The problem at this site on the G-type lysozyme inhibitor from Lysobacter is mixed charge. A cluster of arginines lies beside acidic loops dotted with aromatic and aliphatic side chains, so an antibody Fv has to meet both signs of charge, and some greasy surface, with neighbouring loops.

Target sequence: MPRFLRWLALGLALAGAAATAEDRKTVQAVQFAKGASASSVSGRVHGYDTASYTLGAKAGQTMEVRLTGSANAYFNVIAPGQDFAMEDAIERTEWSGELPADGSYRIEVFQPRAQARRGETAQYTIHFRID

Starting Fv: VH: EVQLVESGGGLVQPGGSLRLSCAASGFTLSDYEMHWVRQAPGKGLEWVASIDASADVTSYADSVKGRFTISADTSKNTAYLQMNSLRAEDTAVYYCAREGLPTEEEPNANYFDYWGQGTLVTVSS VL: DIQMTQSPSSLSASVGDRVTITCRASQSTNSKLAWYQQKPGKAPKLLIYSFSKLHSGVPSRFSGSRSGTDFTLTISSLQPEDFATYYCQQAKGTIFTFGQGTKVEIK

In silico complex, binder last:
């Protein structure tokens, strides 16, 4: 092989090996259009990745969350100031509940451990409503 | 009736090898994720390894990576644990365990619904 | 890694007493927790899965609950056959973790 091609191959291998070891965790804020109480977002999770969505809300409002488009996508709902899901909102595809606190709620989308360890990708649409 | 029967335990010197077997009956082994869990004398439970035979996916605890290999022979409905380079700290009763199946409400089962009676491995000079 | 800390490590109680065992996770997993009973010389048996659901055949005196990262197993009226060691267990990713165990002795 030419010395030029060997040099380029070595450089590419070193760069690639350093970058790709961890699960992705994405977070995006959900904004409702003025006057709207609902929104939808398309997304995907691969392997052990998670995709989180944040929504501001007030205590006493009702939130509805629903996943469509994948049999393998699930979500958790985490109340403001917590790092674990509400008891009735663990590993759901559909959830509705009265909100206990003011602040930013996090809806964390993931796929179950069996699908994650096989390296599958779940493509979904997540639907939010706050009344 | 679901049963899991472990065998292959015994006395072995450090650096030696053993192969444990887990014969399953009452269910099809490849429909479930199978696990090995060990318990040192007077100590608690420690997860060791898992296999999803249908997907050919295995996982290991850090304490055994590179030394232990979990496998399955679906034609014999049997899981195995090949243990190499054994150390004194590997002395334990080794249990075979079956993970529960996911449901819509429980997409991650994450629990062991049936266990074998265990087989003792003693690593001693 | 998830560490599961059980308390107490042992207890003694009389038949009929209410017994509470606590398991604390070192970090949130949102993974559902299971409880096992193990009698001397025997394999563990599943008691509770998904924090509070009783496995088939488990007496109703056993119950489970969650508050944050604290998980509780309760035996409402202790019976002589409940002498055993109890373990909690969670999973995260590919890793399964047990608590250190709680030994329950009958006075």
């Amino acid at each position: 092989m030419p010395r030029f091609l060997r040099w380029l191959a070595l450089g590419l291998a070193l760069a690639g090996a350093a970058a790709t070891a961890e699960d992705r965790k994405t977070v995006q804020a959900v904004q409702f259009a003025k006057g709207a109480s609902a929104s939808s977002v398309s997304g995907r999770v691969h392997g052990y990745d998670t995709a989180s969505y944040t929504l501001g809300a007030k205590a006493g409002q009702t939130m509805e969350v629903r996943l469509t488009g994948s049999a393998n996508a699930y979500f958790n709902v985490i109340a403001p100031g917590q790092d674990f899901a509400m008891e009735d909102a663990i590993e759901r595809t559909e959830w509705s509940g009265e909100l206990p606190a003011d602040g930013s709620y996090r809806i964390e989308v993931f796929q179950p451990r069996a699908q994650a360890r096989r390296g599958e990708t779940a493509q979904y649409t997540i639907h939010f409503r706050i009344d | 009736e679901v049963q899991l029967v472990e065998s292959g335990g015994g006395l072995v010197q450090p650096g030696g090898s053993l192969r444990l077997s887990c014969a399953a009956s009452g269910f099809t082994l490849s429909d479930y994720e199978m696990h090995w869990v060990r318990q040192a004398p007077g100590k608690g439970l420690e997860w060791v390894a898992s296999i999803d035979a249908s997907a050919d996916v295995t996982s290991y605890a850090d304490s055994v990576k590179g030394r232990f290999t979990i496998s399955a022979d679906t034609s014999k409905n049997t899981a195995y644990l090949q243990m190499n380079s054994l150390r004194a700290e590997d002395t334990a009763v080794y249990y075979c365990a079956r993970e529960g199946l996911p449901t819509e409400e429980e997409p991650n089962a994450n629990y062991f619904d049936y266990w074998g009676q265990g087989t003792l491995v003693t690593v001693s000079s | 890694d998830i560490q599961m800390t059980q308390s107490p490590s042992s207890l003694s109680a009389s038949v009929g007493d209410r017994v509470t065992i606590t398991c604390r996770a070192s970090q949130s997993t949102n993974s559902k927790l299971a409880w096992y009973q193990q009698k001397p010389g025997k394999a563990p048996k599943l008691l509770i899965y998904s924090f509070s659901k009783l496995h088939s055949g488990v007496p109703s005196r056993f119950s489970g609950s969650r508050s944050g990262t604290d998980f509780t197993l309760t035996i409402s009226s202790l019976q002589p056959e409940d002498f055993a060691t109890y373990y909690c267990q969670q999973a995260k990713g590919t890793i399964f973790t047990f608590g250190q165990g709680t030994k329950v002795e009958i006075k």

Everything here comes from a model that predicts structures, so both the contacts and the outcomes are computed, with no binding measurements behind them. Numbering runs sequentially along each chain, without an antibody scheme. Antibody residues are labelled heavy or light, and unlabelled residues belong to the target.

At the start, heavy Glu33, Asp52 and Glu99 form salt bridges with the cluster of Arg113, Arg117 and Arg118. Heavy CDR-H3 lies across Tyr74, Glu91 and Pro112, while light CDR-L1 meets the loop from Asp83 to Ala85. Each variant is built on the running best and compared with it.

The first variant is heavy Glu104Pro/light Gly93Lys, and computed binding goes up. Light Gly93, in CDR-L3, only grazes Tyr48 and Arg113. The lysine reaches Asp23 for a salt bridge, rests against Tyr48 and hydrogen-bonds to Arg113 through its backbone. Lysine suits such a spot, having a greasy stem for the ring and a charged tip for the acid. Heavy position 104, in CDR-H3, just brushes Tyr74 either way, though proline may stiffen the loop. The credit cannot be divided, and both edits enter the running best.

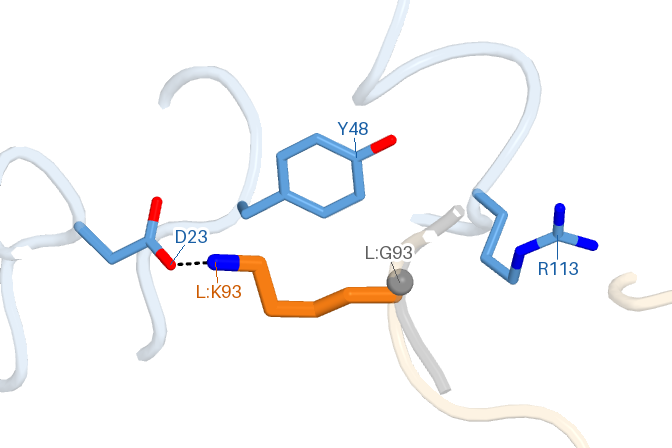
Light Gly93Lys with target Asp23, Tyr48 and Arg113; in the close-ups the old side chain is gray, the new one orange and the target's residues blue. These views use one predicted model apiece and draw its polar contacts as dashes; the description keeps to bonds found in a majority of the models.

With heavy Asp52Glu, predicted binding is essentially unchanged. This CDR-H2 acid keeps its salt bridges to Arg117 and Arg118 but no longer packs against Arg117. Flexible arginines can presumably accommodate either length of acid. The running best keeps aspartate.

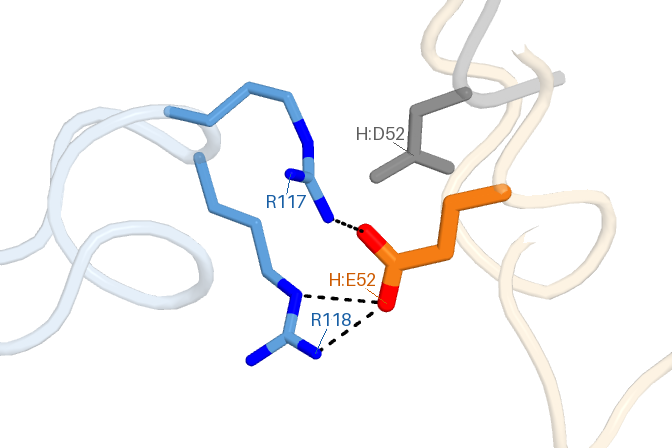
Heavy Asp52Glu with target Arg117 and Arg118.

Heavy Pro102Arg/light Phe51Tyr makes predicted affinity fall sharply. In CDR-L2, light Tyr51 turns faint contacts into a hydrogen bond to the Glu87 backbone and packing on Ile90. Heavy Arg102 skims Asn72, Ala114 and Gln115, where the proline has no lasting contact, and light Lys93 loses its backbone bond to Arg113. Those contacts hardly explain so large a drop. Freeing the CDR-H3 backbone, or adding positive charge near the arginine cluster, may be the cost.

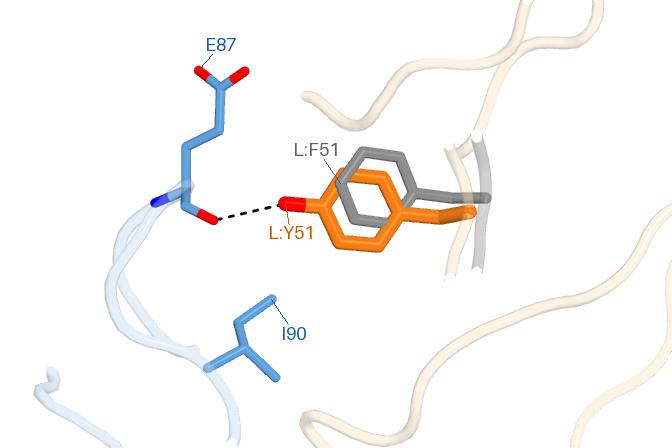
Light Phe51Tyr with target Glu87 and Ile90.

For heavy Glu33Asp/Pro107Val, computed binding goes down a long way. Heavy Glu33, in CDR-H1, bridges Arg113 and Arg117, whereas the shorter aspartate reaches only Arg117. Heavy Val107 retains the proline's packing on Tyr74, Glu91 and Pro112 and adds a backbone hydrogen bond to Glu91, while light Lys93 loses its own to Arg113. The missing salt bridge and the missing proline ring are both plausible causes.

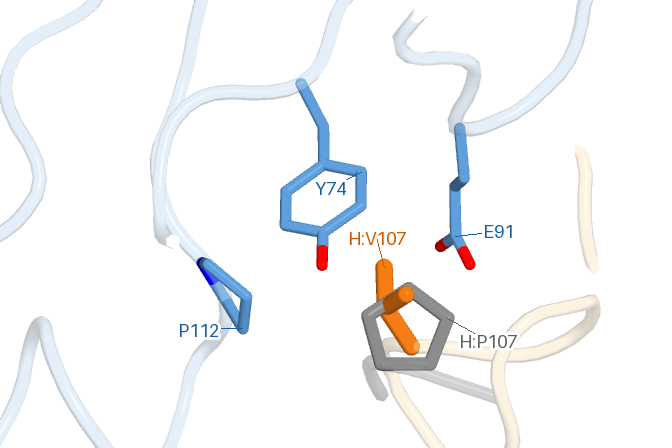
Heavy Pro107Val with target Tyr74, Glu91 and Pro112.

Heavy Asp52Glu/Asn108Ser leaves predicted affinity about level, so neither edit is kept. Heavy Glu52 behaves as before. In CDR-H3, heavy Asn108 hydrogen-bonds to Glu91 and the Arg113 backbone and packs on Glu91 and Pro112; serine preserves only the bond to Glu91. A small polar group seems sufficient here. The backbone bond from light Lys93 also disappears, suggesting that it matters little.

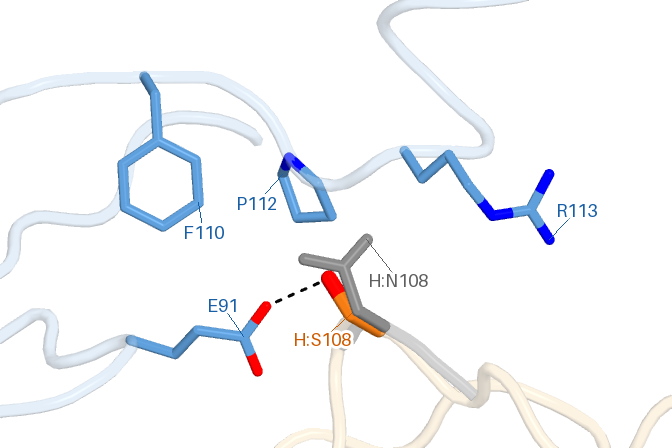
Heavy Asn108Ser with target Glu91, Phe110, Pro112 and Arg113.

Next comes heavy Asn110Asp, and predicted binding is improved. This CDR-H3 edit converts a hydrogen bond with Arg113 into a salt bridge while barely altering side-chain shape. The new charge sits near Glu91, but attraction to the arginine apparently outweighs that repulsion. Elsewhere, light Lys32 gains packing on Ile90 and light Ser28 loses it on Phe84. As a lone edit, the aspartate earns the credit and joins the running best.

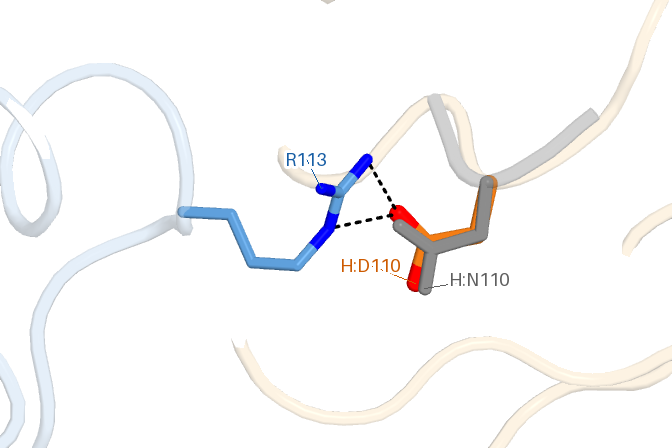
Heavy Asn110Asp with target Arg113.

Light Phe96Trp holds computed binding roughly steady. Either ring at this CDR-L3 position packs against Arg113, as aromatic faces often do with arginine. The larger ring finds no new partner, and light Lys93 again loses its backbone bond. Phenylalanine stays.

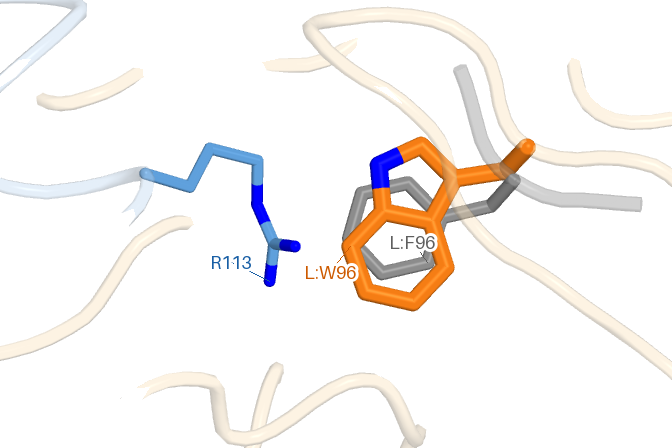
Light Phe96Trp with target Arg113.

Predicted affinity falls steeply with heavy Ser54Trp/Asp110Gln. Heavy Trp54 packs on Arg118 from a CDR-H2 position that had no stable contact. Heavy Gln110 still touches Arg113 but cannot form the salt bridge, and light Lys92 ends up near the like-charged Lys25. Losing the acid is a likely contributor, given the earlier result at that position, although the bulky tryptophan may share the blame.

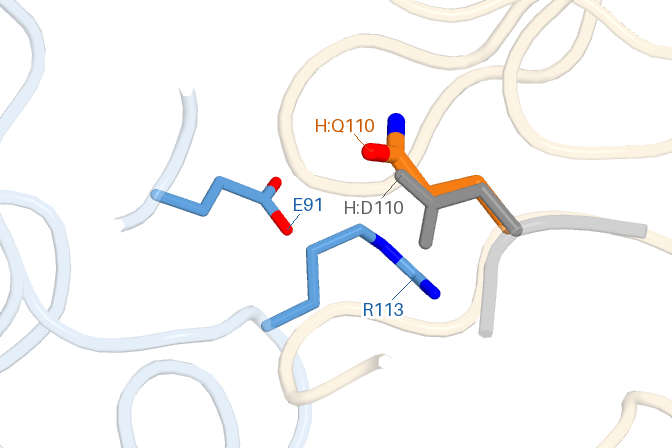
Heavy Asp110Gln with target Glu91 and Arg113.

With heavy Pro107Phe alone, predicted binding is greatly reduced. The phenyl ring adds Phe110 to the proline's partners, Tyr74, Glu91 and Pro112, but the binding pose moves and heavy Asn108 loses its hydrogen bond and packing with Glu91. The ring appears too large to fit without displacing its neighbours, so touching more of the target brings no benefit.

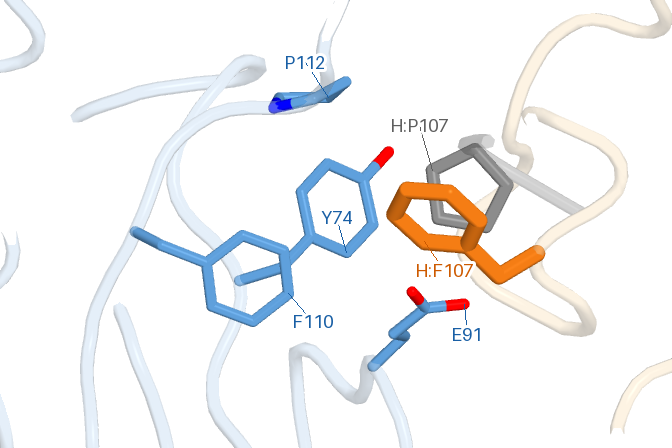
Heavy Pro107Phe with target Tyr74, Glu91, Phe110 and Pro112.

Heavy Ala55Asp/Asn108His sends computed binding far down. In CDR-H2, heavy position 55 trades packing on Arg118 for a salt bridge to Arg117. Heavy His108 keeps the asparagine's hydrogen bonds and extends its packing to Phe110 and Arg113, while heavy Glu33 stops packing on Arg117. On paper this looks favourable, so the contacts do not account for the result. Crowding of acids around Arg117, or a tight fit for the histidine, are possibilities.

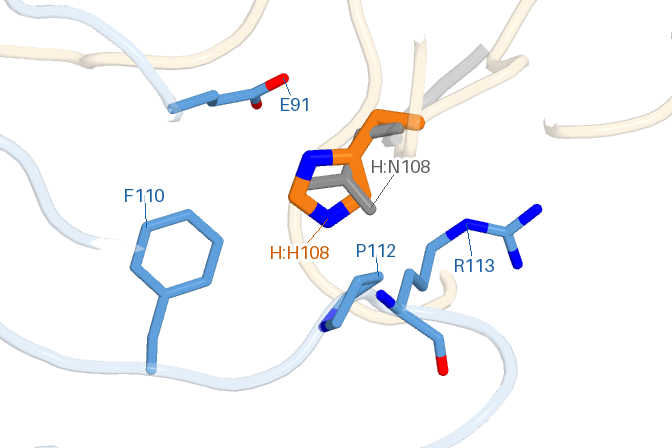
Heavy Asn108His with target Glu91, Phe110, Pro112 and Arg113.

For heavy Glu33Lys/Ala55Trp, predicted affinity falls drastically. The model cannot place the antibody reliably, so there are no new contacts to interpret. Chemically, lysine puts a positive charge where heavy Glu33 paired with Arg113 and Arg117, and tryptophan adds great bulk where heavy Ala55 rested on Arg118. Either could disrupt the interface.

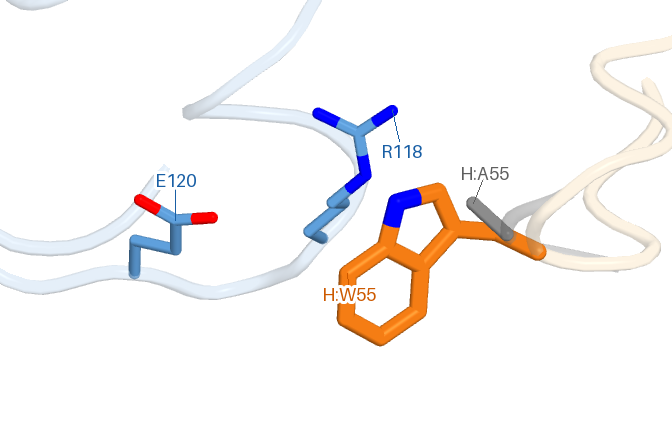
Heavy Ala55Trp with target Arg118 and Glu120, with the variant laid onto the earlier design's pose.

Predicted binding is much reduced by heavy Pro107Ile/light Thr29Val. Heavy Ile107 packs on the same residues as proline, and light position 29, in CDR-L1, only grazes Asp83 before and after. Heavy Asn108 shifts its packing from Glu91 to Arg113, a small change for such a loss. Since valine, phenylalanine and isoleucine at heavy 107 all accompany large drops, proline probably supplies a compact shape and backbone restraint that they lack, though only phenylalanine is tested alone.

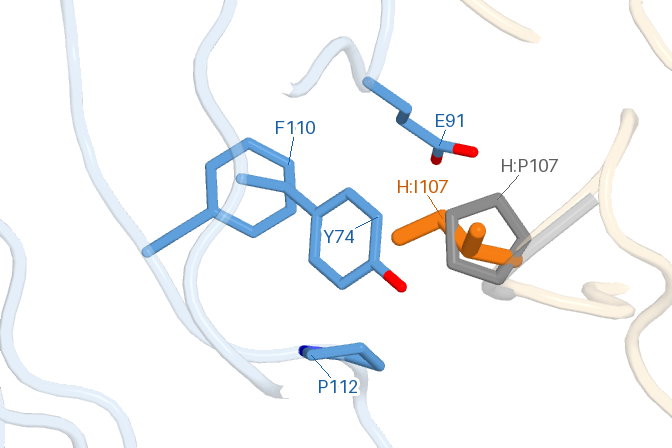
Heavy Pro107Ile with target Tyr74, Glu91, Phe110 and Pro112.

With light Phe51Ile/Lys92Phe, predicted affinity rises. Light Phe51 by now packs on Glu87 and Ile90, and isoleucine keeps only Glu87. Light position 92, in CDR-L3, has no persistent target contact as either residue. The gains appear elsewhere, as light Ser28, Ser31 and framework Phe71 all pack on Phe84. The edits may let the light chain settle against that ring, and removing lysine may ease repulsion from Lys25. Neither is isolated, and both pass into the running best.

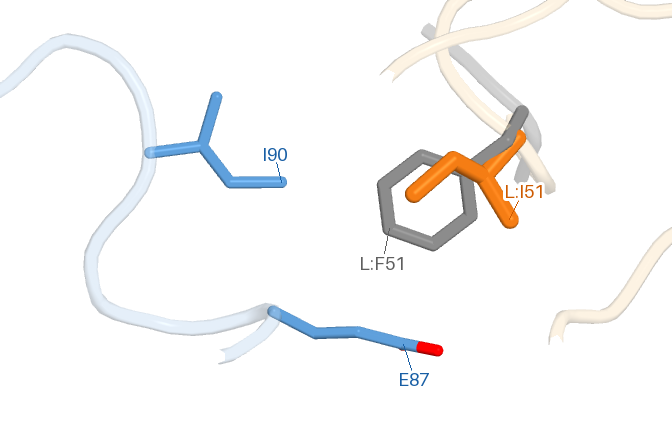
Light Phe51Ile with target Glu87 and Ile90.

Light Asn30Val/Lys32Ile brings computed binding down sharply. In CDR-L1, light Lys32 forms a salt bridge with Glu91 and lies against Ile90 and Glu91; isoleucine retains just the packing on Glu91. Light Val30 loses the asparagine's faint touch on Phe84, and light Ser31 leaves that ring too. The lost salt bridge is the clearest suspect, particularly as the lysine may offset the antibody's own acids near Glu91.

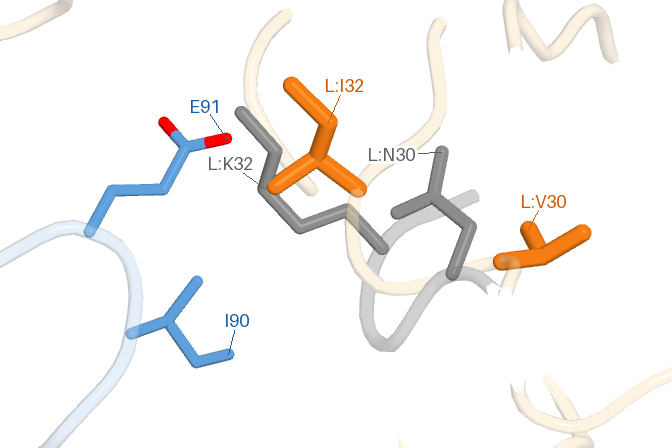
Light Lys32Ile and Asn30Val with target Ile90 and Glu91.

Under heavy Asn108Arg/light Lys32Asn, predicted binding is heavily reduced. The salt bridge to Glu91 effectively changes chains: heavy Arg108 makes it, while light Asn32 scarcely reaches the glutamate. Heavy position 108 gives up the asparagine's hydrogen bonds, and light Ser31 loses Phe84 and the Ala85 backbone, which light Asn30 picks up. A positive charge near Glu91 is apparently not enough; where it comes from seems to matter.

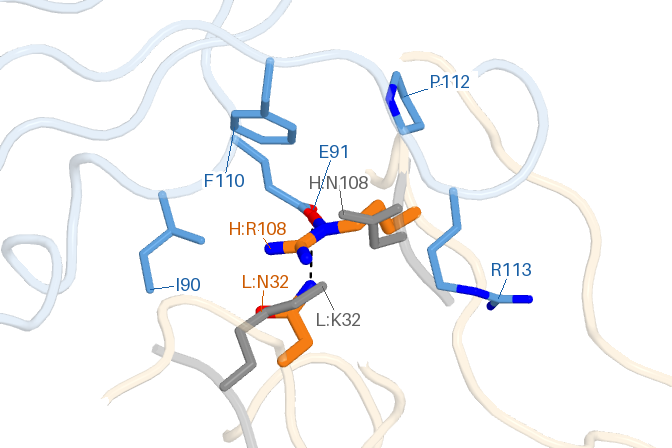
Heavy Asn108Arg and light Lys32Asn with target Ile90, Glu91, Phe110, Pro112 and Arg113.

Heavy Asn108Val/Asp110Pro causes predicted affinity to fall a long way. Heavy Val108 still packs on Glu91 and Pro112, but the hydrogen bonds are gone, and heavy Pro110 merely brushes Arg113 in place of a salt bridge. Heavy Pro107 also pulls away from Glu91 and Pro112. Removing both polar side chains probably unseats this stretch of CDR-H3.

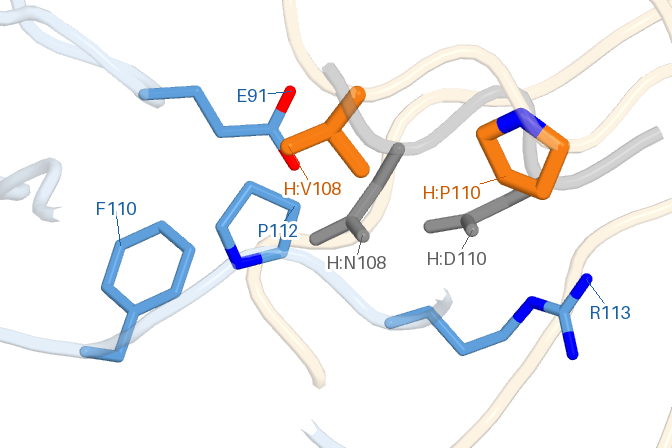
Heavy Asn108Val and Asp110Pro with target Glu91, Phe110, Pro112 and Arg113.

With heavy Glu33Tyr/light Phe96Trp, computed binding goes down. Heavy Tyr33 packs on Ala114 and Arg117 and hydrogen-bonds to the Ala114 backbone, but the glutamate's salt bridges are lost. Heavy Glu99 switches from Arg113 to Arg117, heavy Asp52 lets go of Arg117, and light Trp96 only skims Arg113 and Arg117. Because the tryptophan was neutral alone in an earlier background, the tyrosine is the likelier cause.

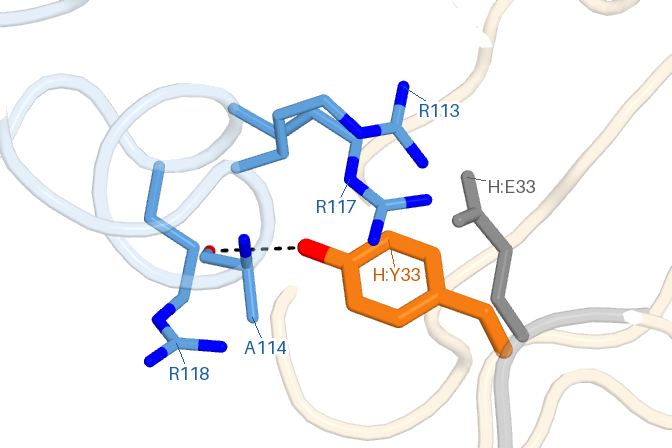
Heavy Glu33Tyr with target Arg113, Ala114, Arg117 and Arg118.

The overall best therefore carries heavy Glu104Pro/Asn110Asp and light Phe51Ile/Lys92Phe/Gly93Lys. Its predicted binding is greatly improved over the start, and its interface is modelled with confidence.

Final Fv: VH: EVQLVESGGGLVQPGGSLRLSCAASGFTLSDYEMHWVRQAPGKGLEWVASIDASADVTSYADSVKGRFTISADTSKNTAYLQMNSLRAEDTAVYYCAREGLPTPEEPNADYFDYWGQGTLVTVSS VL: DIQMTQSPSSLSASVGDRVTITCRASQSTNSKLAWYQQKPGKAPKLLIYSISKLHSGVPSRFSGSRSGTDFTLTISSLQPEDFATYYCQQAFKTIFTFGQGTKVEIK

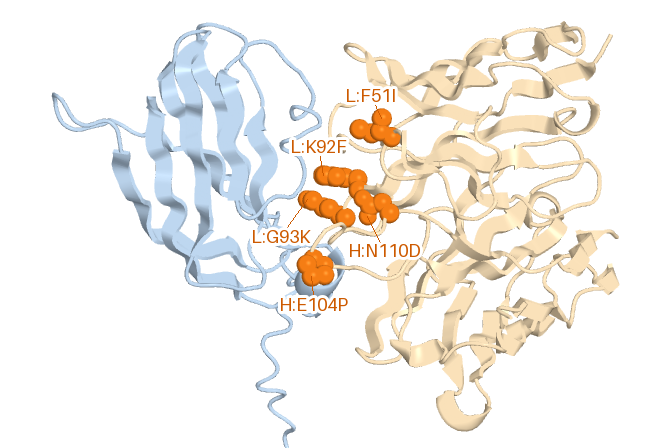
The whole final complex, with the target pale blue, the binder pale orange and the side chains that differ from the start as orange spheres.

For this target, the predictions favor acids facing the arginine cluster: glutamate at heavy 33 to span Arg113 and Arg117, heavy Glu99 and Asp110 on Arg113, and either acid at heavy 52. An aromatic ring at light 96 covers Arg113. The Tyr74, Glu91 and Pro112 patch is best met by proline at heavy 107 and a small polar residue at heavy 108. The target's acids call for lysines, light 32 for Glu91 and light 93 for Asp23, while Phe84 takes packing from CDR-L1 and the nearby framework.

The predictions argue against shortening, neutralizing or reversing heavy Glu33, removing the charge from heavy Asp110 or light Lys32, and replacing heavy Pro107. Be wary also of bulk at heavy 54, 55 and 108, although those edits appear only in pairs. Extra contacts repeatedly accompany weaker predicted binding here, so protect the charge pairs and the shape of CDR-H3 first.